Antibody Fv mutations against an acyl carrier protein

The target was an acyl carrier protein from Hyphomicrobiales: MNDVPTVTLDAVREWMIGYVSSTLEIPREVAAPDATFDTYGLDSAEGVIMAGVIEEEFGIEIDPAVFFEDPTINGVAAVVVRLRREQTGG

The starting antibody Fv had these heavy-chain and light-chain sequences: VH: QVQLQQSGAELVKPGASVKISCKASGVTFTRYYINWVKQRPGKGLEWIGQIKPSDGSTNYNGKFKGKATLTADKSSSTAYMQLSSLSSEDSAVYFCARPQGASRRFIGAYWGQGTSVTVSS VL: DIQMTQTTSSLSASLGDRVTISCRASQDVGLLFNWYQQKPDGTVKLLIYYIAYLKSGVPSRFSGSGSGTDYSLTISNLEQEDIATYFCQQGYNSPATFGGGTKLEIK

Modelled complex:
Amino acid sequence: MNDVPTVTLDAVREWMIGYVSSTLEIPREVAAPDATFDTYGLDSAEGVIMAGVIEEEFGIEIDPAVFFEDPTINGVAAVVVRLRREQTGG
Amino acid sequence: QVQLQQSGAELVKPGASVKISCKASGVTFTRYYINWVKQRPGKGLEWIGQIKPSDGSTNYNGKFKGKATLTADKSSSTAYMQLSSLSSEDSAVYFCARPQGASRRFIGAYWGQGTSVTVSS
Amino acid sequence: DIQMTQTTSSLSASLGDRVTISCRASQDVGLLFNWYQQKPDGTVKLLIYYIAYLKSGVPSRFSGSGSGTDYSLTISNLEQEDIATYFCQQGYNSPATFGGGTKLEIK
């Protein structure tokens, strides 16, 4: 019997705000979920690293290229929730 | 306590080279960029470049390419800047600084005390 | 390179005064704008980062504001220890660049 935990958009957003703010050592308010990563200085190299951490945290495979379609915490979180559902049923 | 301790003042002749050290203590060294900043008397602050000790990657202000060479020694938690082909324009105080976070966009939340370099003929 | 301009190079004020130091960037620098304090003995410290956030241990009489190209550092209730030179700095584009500094003196 497989029991795959559900991942919510709110849970992914909160996780990402925590990750970005701790990685950059900035106030959580600066890592606004609708602000582009460039606005607060999250570089593409840091974004690639974050993609790998997201794969481990949420048990998914994610093509980093999707980060450039909507380069915000909201945009990435929506992709993570979709991929989690598609790849694991959770 | 985060501390950056720089090597002492240098008096050097034109055309020589000098190597300045910056030793970090009380802080994780390897994943943070160490930045170097120049201050000439009567001039403001100029960013020279940065090094990430974990992999040795560097970014330089183009103005200082060929003048400054940045290296780091992880085992001693020490960053180095070598200045080559010294001229009177290189006489300045040089600071090392470590940012608050790991981003390459931050310069300095913690600063060394500065190293005075005097180039005299 | 992004040029950072502090047109006031020197400023005199009295203890207890409210002082504002201005900085203009040659282009929008997003949130990547900081203020540094350099004491007369040459020591440098970060004062404000991301335009308006005080570094830990910085007194609340310091505040930062601005957006786009125009930024300000305000010191309320000026104290003797605030004698220093104040530098603005952008981290938006490489190379990072600093303003020319504003030296604050007490009358």

The modelled site comprised target T23, L24, E29, V30, D38, T39, Y40 and E46 in helices, and target E25, I26, P27, G41 and D43 in loops, a mix of acidic and nonpolar surface. Residues are numbered sequentially along each chain, not by an antibody scheme. All structures and effects on binding below were computed, so they are plausible estimates and not measurements. Each mutant was built on and compared with the current lead, the best design up to that point.

1. Heavy-chain A102Y put a large aromatic side chain into CDR-H3. The starting Fv could not be placed reliably on the target, so the alanine had no assignable contacts. Predicted affinity rose, and the mutant became the current lead. Heavy-chain Y102 lay against target T23, and their backbones formed a hydrogen bond. Alanine could make that bond too, so the tyrosine probably helped by adding contact surface or settling the loop.

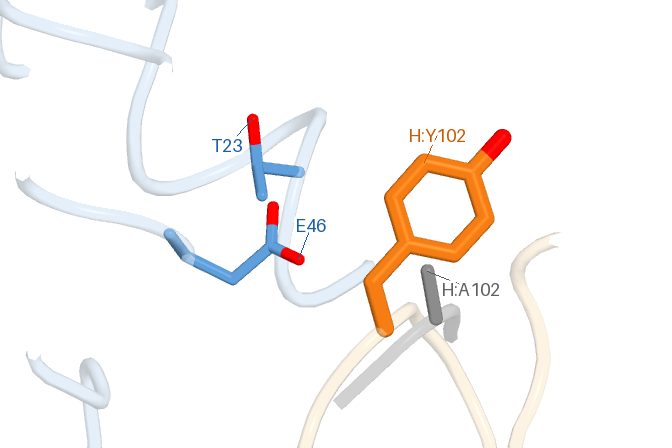
Heavy-chain A102Y with target T23 and E46, the old side chain in gray, the new one in orange and target residues in blue. In every panel, a dashed line is a polar contact in that particular model; only those that persist from model to model count as bonds in the text.

2. Heavy-chain S103F was paired with light-chain Y49F. The CDR-H3 serine had grazed target L24, G41 and D43, while the framework tyrosine had rested on target P27. The mutant scored far below the current lead and was dropped. No reliable binding mode emerged. A phenyl ring may have been too bulky beside target G41 and D43, but its effect could not be separated from the loss of the light-chain hydroxyl.

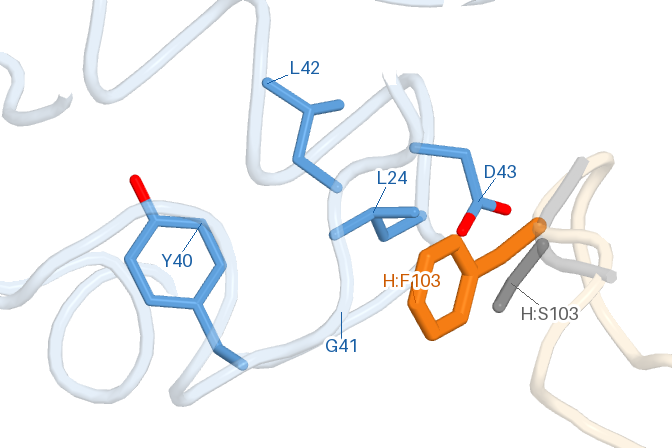
Heavy-chain S103F, overlaid on the earlier pose, with target L24, Y40, G41, L42 and D43.

3. Heavy-chain Y102S and light-chain Y50W replaced two tyrosines. The first had contacted target T23. The second, in CDR-L2, had nestled among target I26, V30 and Y40 and hydrogen-bonded to the backbone of that Y40. The modelled interaction got much weaker, leaving the current lead in place. The Fv no longer had a dependable position. Serine presumably gave up packing, while tryptophan may have fitted poorly, and either could have been responsible.

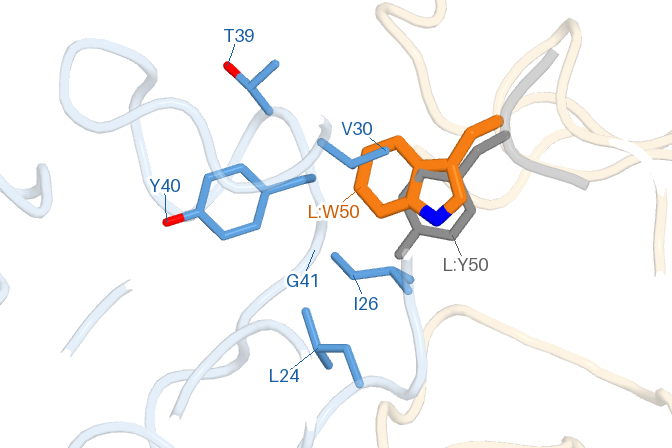
Light-chain Y50W, overlaid on the earlier pose, among target residues including I26, V30 and Y40.

4. Heavy-chain R105Y came with light-chain Y49F. The CDR-H3 arginine had formed salt bridges with target D38 and D43, bonded to the D38 backbone and leaned on target G41. The tyrosine had covered target P27. Predicted affinity fell sharply, and neither mutation was kept. The complex was too uncertain to show new contacts. Removing a positive charge between two aspartates was a likely cost, although the light-chain mutation may have contributed.

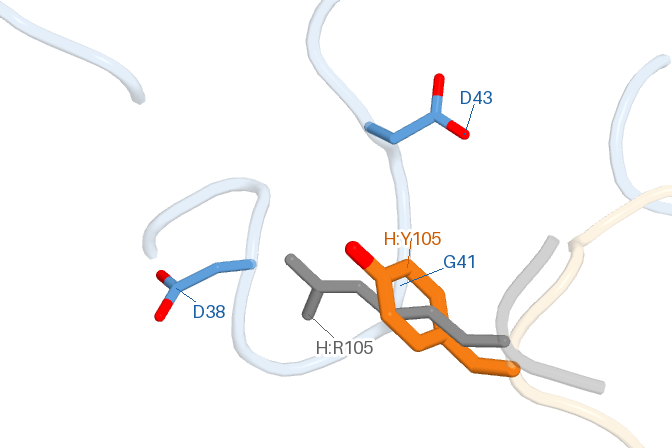
Heavy-chain R105Y with target D38, G41 and D43.

5. Heavy-chain Y32H in CDR-H1 was combined with light-chain Y53R in CDR-L2. The heavy-chain tyrosine had hydrogen-bonded to target E25, and the light-chain one had lain across target P27, E29 and V30. The pair was computed to be strongly unfavorable and was set aside. No trustworthy arrangement was found. Histidine may have been too short for the bond, and arginine, despite the nearby glutamate, may have been a poor substitute for a flat ring on nonpolar surface.

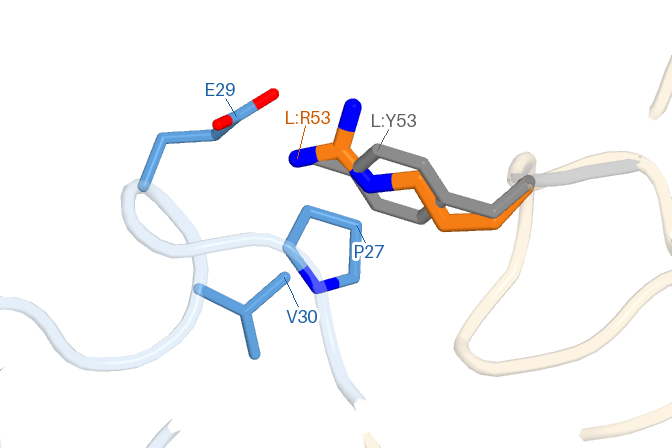
Light-chain Y53R, overlaid on the earlier pose, with target P27, E29 and V30.

6. Light-chain Y50F and Y53N both altered CDR-L2. Together the tyrosines had covered target I26, P27, E29, V30 and Y40, with light-chain Y50 also bonding to the target Y40 backbone. The current lead stayed, as this mutant scored far below it. Its placement was unresolved. Phenylalanine lacks the hydroxyl that probably made the bond, and asparagine offers much less packing surface, so both mutations plausibly did harm.

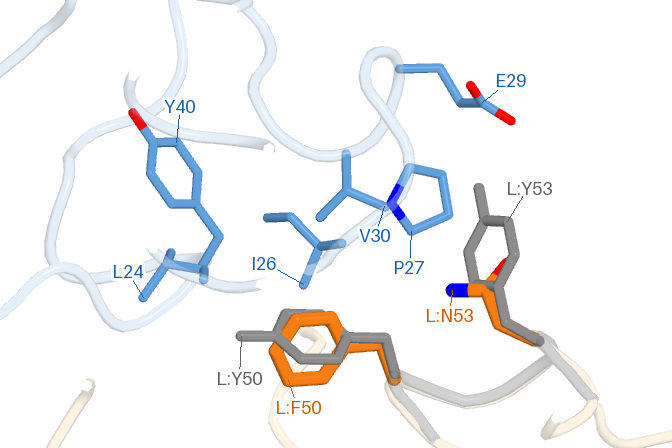
Light-chain Y50F and Y53N, overlaid on the earlier pose, with target L24, I26, P27, E29, V30 and Y40.

7. Light-chain L31T changed a CDR-L1 leucine that had pressed against target T39 and shared a backbone-to-backbone hydrogen bond with it. A large fall in predicted affinity followed, and leucine was retained. The mutant had no well-defined orientation on the target. Threonine is shorter, more polar and branched close to the main chain, so it may have both reduced the packing and disturbed the backbone pairing.

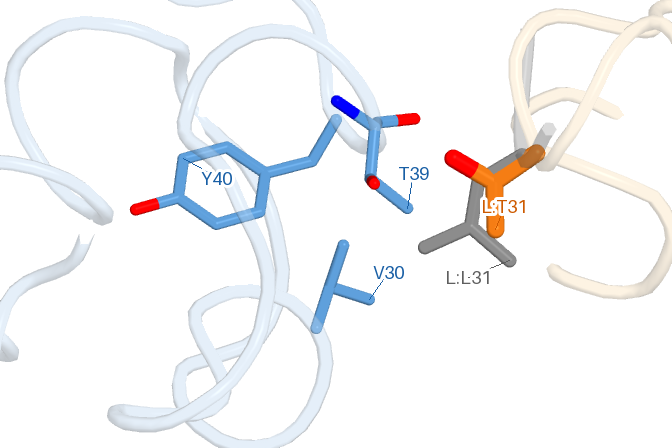
Light-chain L31T, overlaid on the earlier pose, with target V30, T39 and Y40.

8. Heavy-chain Q100G was made together with light-chain N93S. The CDR-H3 glutamine had lain along target E25 and hydrogen-bonded to its backbone, whereas the CDR-L3 asparagine had no persistent target contact. The modelled interaction became far weaker, and both mutations were discarded. No credible complex remained. Glycine was the likelier cause, since it removed a contacting side chain and could loosen the loop, but it was not tested alone.

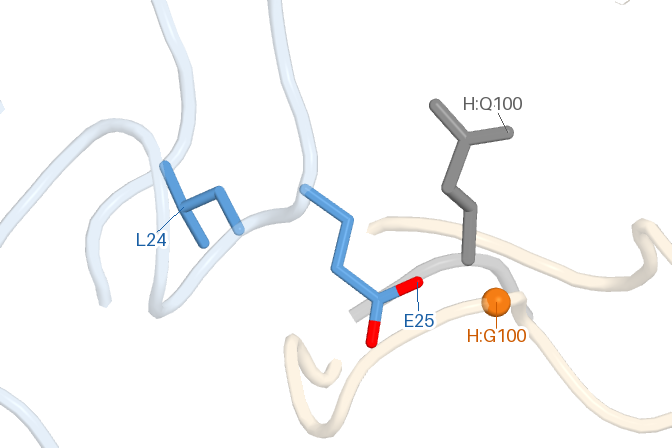
Heavy-chain Q100G, overlaid on the earlier pose, with target L24 and E25.

9. Light-chain Y49S shortened the framework side chain that had rested on target P27. The mutant scored far below the current lead and was not carried forward. Its binding mode was indeterminate. Serine was probably too small to cover the proline or to support the adjacent CDR-L2. As a single mutation, it showed that the prediction could depend heavily on a residue outside the CDRs.

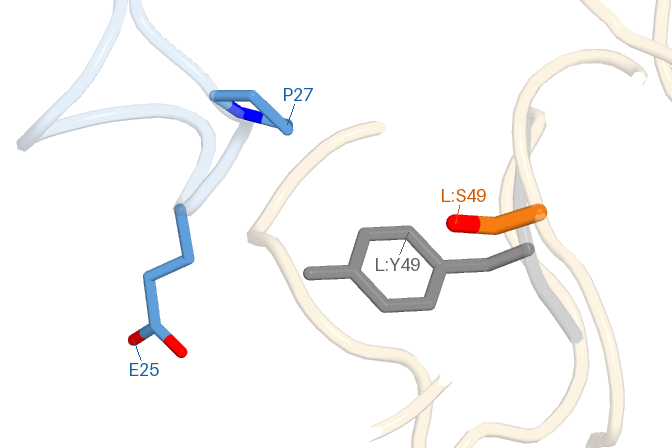
Light-chain Y49S with target E25 and P27.

10. Heavy-chain S103T was paired with light-chain Y49M. The serine had only brushed target L24, G41 and D43, and the tyrosine had sat against target P27. The modelled interaction got stronger, and both mutations joined heavy-chain A102Y in the current lead. The threonine packed against target L24 and hydrogen-bonded to the target G41 backbone, while the methionine just skimmed target E25 and P27. Target E25 also gained packing from heavy-chain Y32, a salt bridge from heavy-chain R98 and a hydrogen bond from the heavy-chain G101 backbone. Threonine's extra methyl may have seated CDR-H3 more snugly, although neither mutation was isolated.

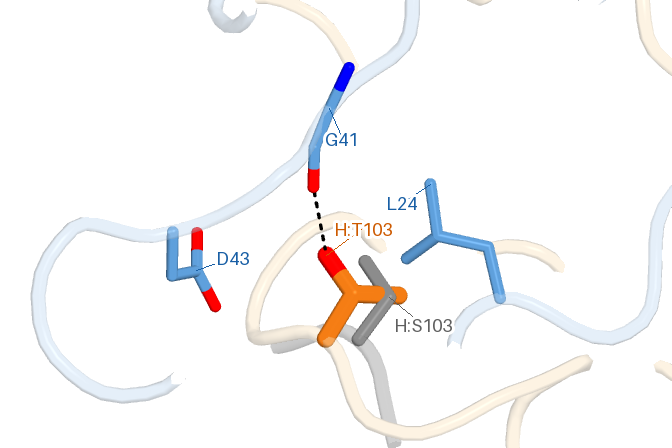
Heavy-chain S103T with target L24, G41 and D43.

11. Heavy-chain Y102F removed only the hydroxyl from the tyrosine that had touched target T23 and paired with its backbone. Predicted affinity fell steeply, so tyrosine stayed. The Fv could no longer be positioned with confidence. The ring alone was apparently insufficient, but the contacts did not explain why, since the hydroxyl had no identified bonding partner on the target.

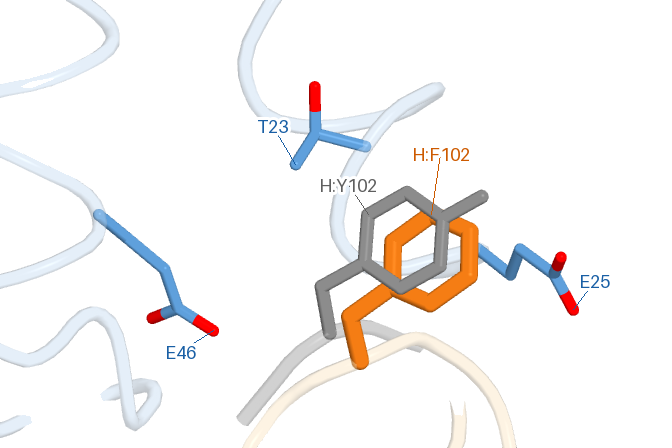
Heavy-chain Y102F with target T23, E25 and E46.

12. Heavy-chain Q100K was combined with the light-chain reversion M49Y. The glutamine had contacted target E25 and bonded to its backbone, and the methionine had lightly touched target E25 and P27. This mutant scored below the current lead and was dropped. Lysine kept both kinds of contact without forming a salt bridge, and the tyrosine only grazed target P27. Light-chain Y92 gained contact with target D38, but heavy-chain R105 lost its salt bridge to target D43. That exchange suggested an unhelpful shift of the interface.

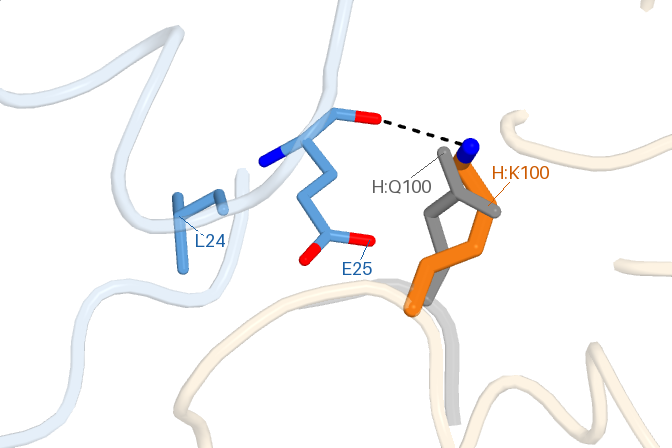
Heavy-chain Q100K with target L24 and E25.

13. Heavy-chain Q100K was made alone, replacing the glutamine at target E25 while light-chain M49 remained. It was computed to be highly unfavorable, and the current lead was unchanged. There was no reliable complex to inspect. A nearby acid was evidently not enough to make lysine suitable, perhaps because heavy-chain R98 already paired with target E25. The milder loss in mutant 12 suggested that light-chain Y49 cushioned the mutation.

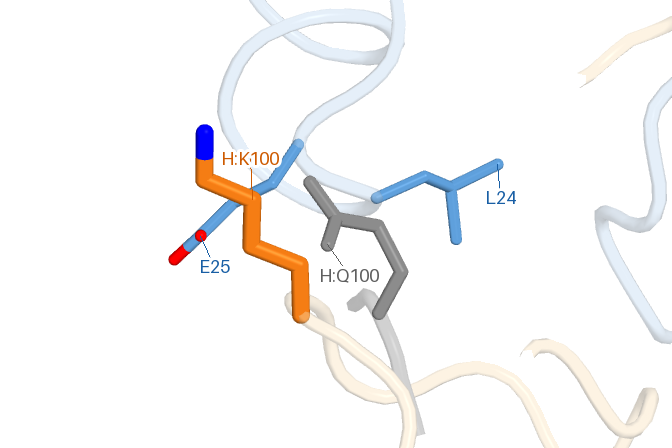
Target L24 and E25 beside heavy-chain Q100K.

14. Heavy-chain Q100K was paired with light-chain N93S, changing the glutamine that had bonded to the target E25 backbone and an asparagine with no lasting target contact. The modelled interaction was much weaker than that of the current lead, and neither mutation was adopted. The placement was again uncertain. Lysine alone could account for this, and the serine gave no evident rescue.

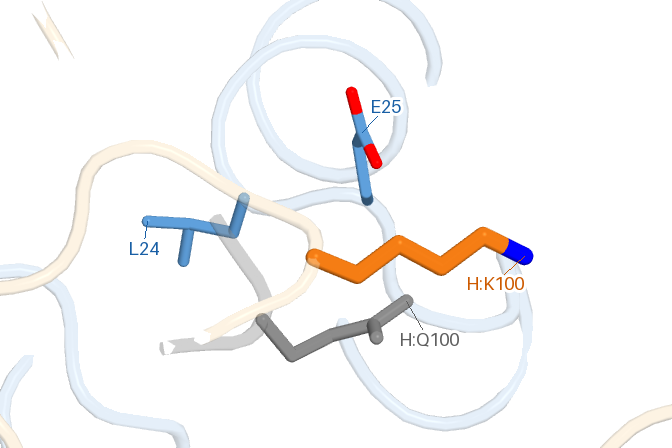
Close-up of heavy-chain Q100K and target L24 and E25.

15. Heavy-chain P99T and Q100K changed adjacent CDR-H3 residues. The proline had made no consistent target contact, while the glutamine had lain against target E25. Predicted affinity fell far below that of the current lead, which was retained. No convincing binding mode appeared. Any backbone freedom gained by removing the proline seemed insufficient to accommodate lysine.

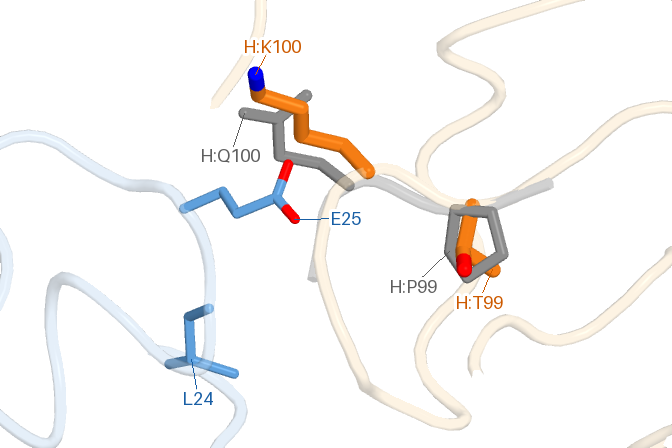
Heavy-chain P99T and Q100K with target L24 and E25.

16. Heavy-chain P99T came with light-chain M49Y. The proline had lacked a steady target partner, and the methionine had made glancing contact with target E25 and P27. The pair was computed to be favorable, and the mutant became the current lead. The threonine likewise made no steady contact, while the restored tyrosine settled onto target P27. Better ring packing on that proline was a plausible reason, though an indirect effect of threonine on CDR-H3 could not be excluded.

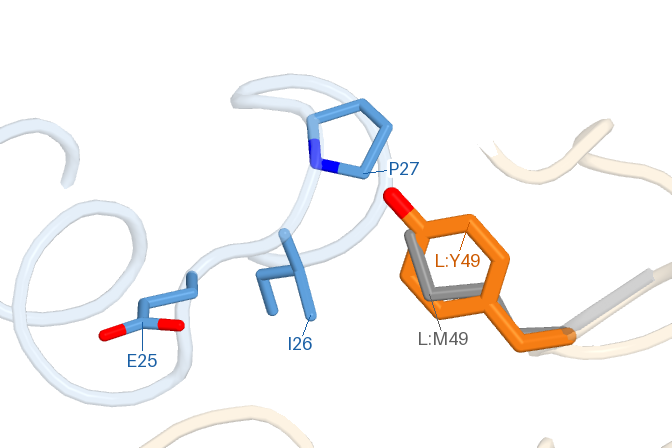
Light-chain M49Y with target E25, I26 and P27.

Mutant 16 was the best design overall, scoring far above the start with a confidently predicted interface. It carried heavy-chain P99T, A102Y and S103T, and its light chain had returned to the starting sequence.

Its sequences were: VH: QVQLQQSGAELVKPGASVKISCKASGVTFTRYYINWVKQRPGKGLEWIGQIKPSDGSTNYNGKFKGKATLTADKSSSTAYMQLSSLSSEDSAVYFCARTQGYTRRFIGAYWGQGTSVTVSS VL: DIQMTQTTSSLSASLGDRVTISCRASQDVGLLFNWYQQKPDGTVKLLIYYIAYLKSGVPSRFSGSGSGTDYSLTISNLEQEDIATYFCQQGYNSPATFGGGTKLEIK

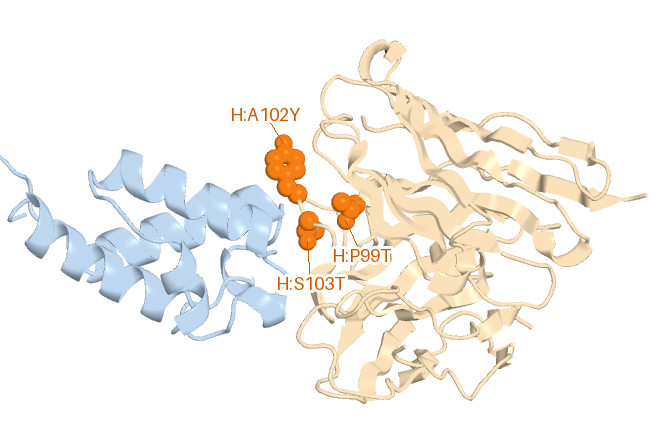
The whole final complex, with the target in pale blue, the binder in pale orange and side chains that differ from the start as orange spheres.

On the acidic part of the site, the predictions favored well-placed arginines and hydrogen bonds. Heavy-chain R98 paired with target E25, heavy-chain R104 with target D43, and heavy-chain R105 with target D38 and D43. Heavy-chain Y32, Q100 and G101 also held target E25, and light-chain Y92 bonded to target D38. Along the heavy-chain CDR-H3, the preferred side chains were neutral glutamine at 100, tyrosine with its hydroxyl at 102 and compact threonine at 103. The threonines at heavy-chain 99 and 103 were supported only by paired mutations.

On the more nonpolar part, the predictions favored rings and leucines: light-chain Y49, Y50 and Y53 over target I26, P27, V30 and Y40, and light-chain L31 and L32 against target T39 and Y40. Single mutations argued against lysine at heavy-chain 100, phenylalanine at heavy-chain 102 and small polar residues at light-chain 31 or 49. With less certainty, paired mutations argued against a bulky ring at heavy-chain 103 and against replacing heavy-chain Y32 or R105, or light-chain Y50 or Y53.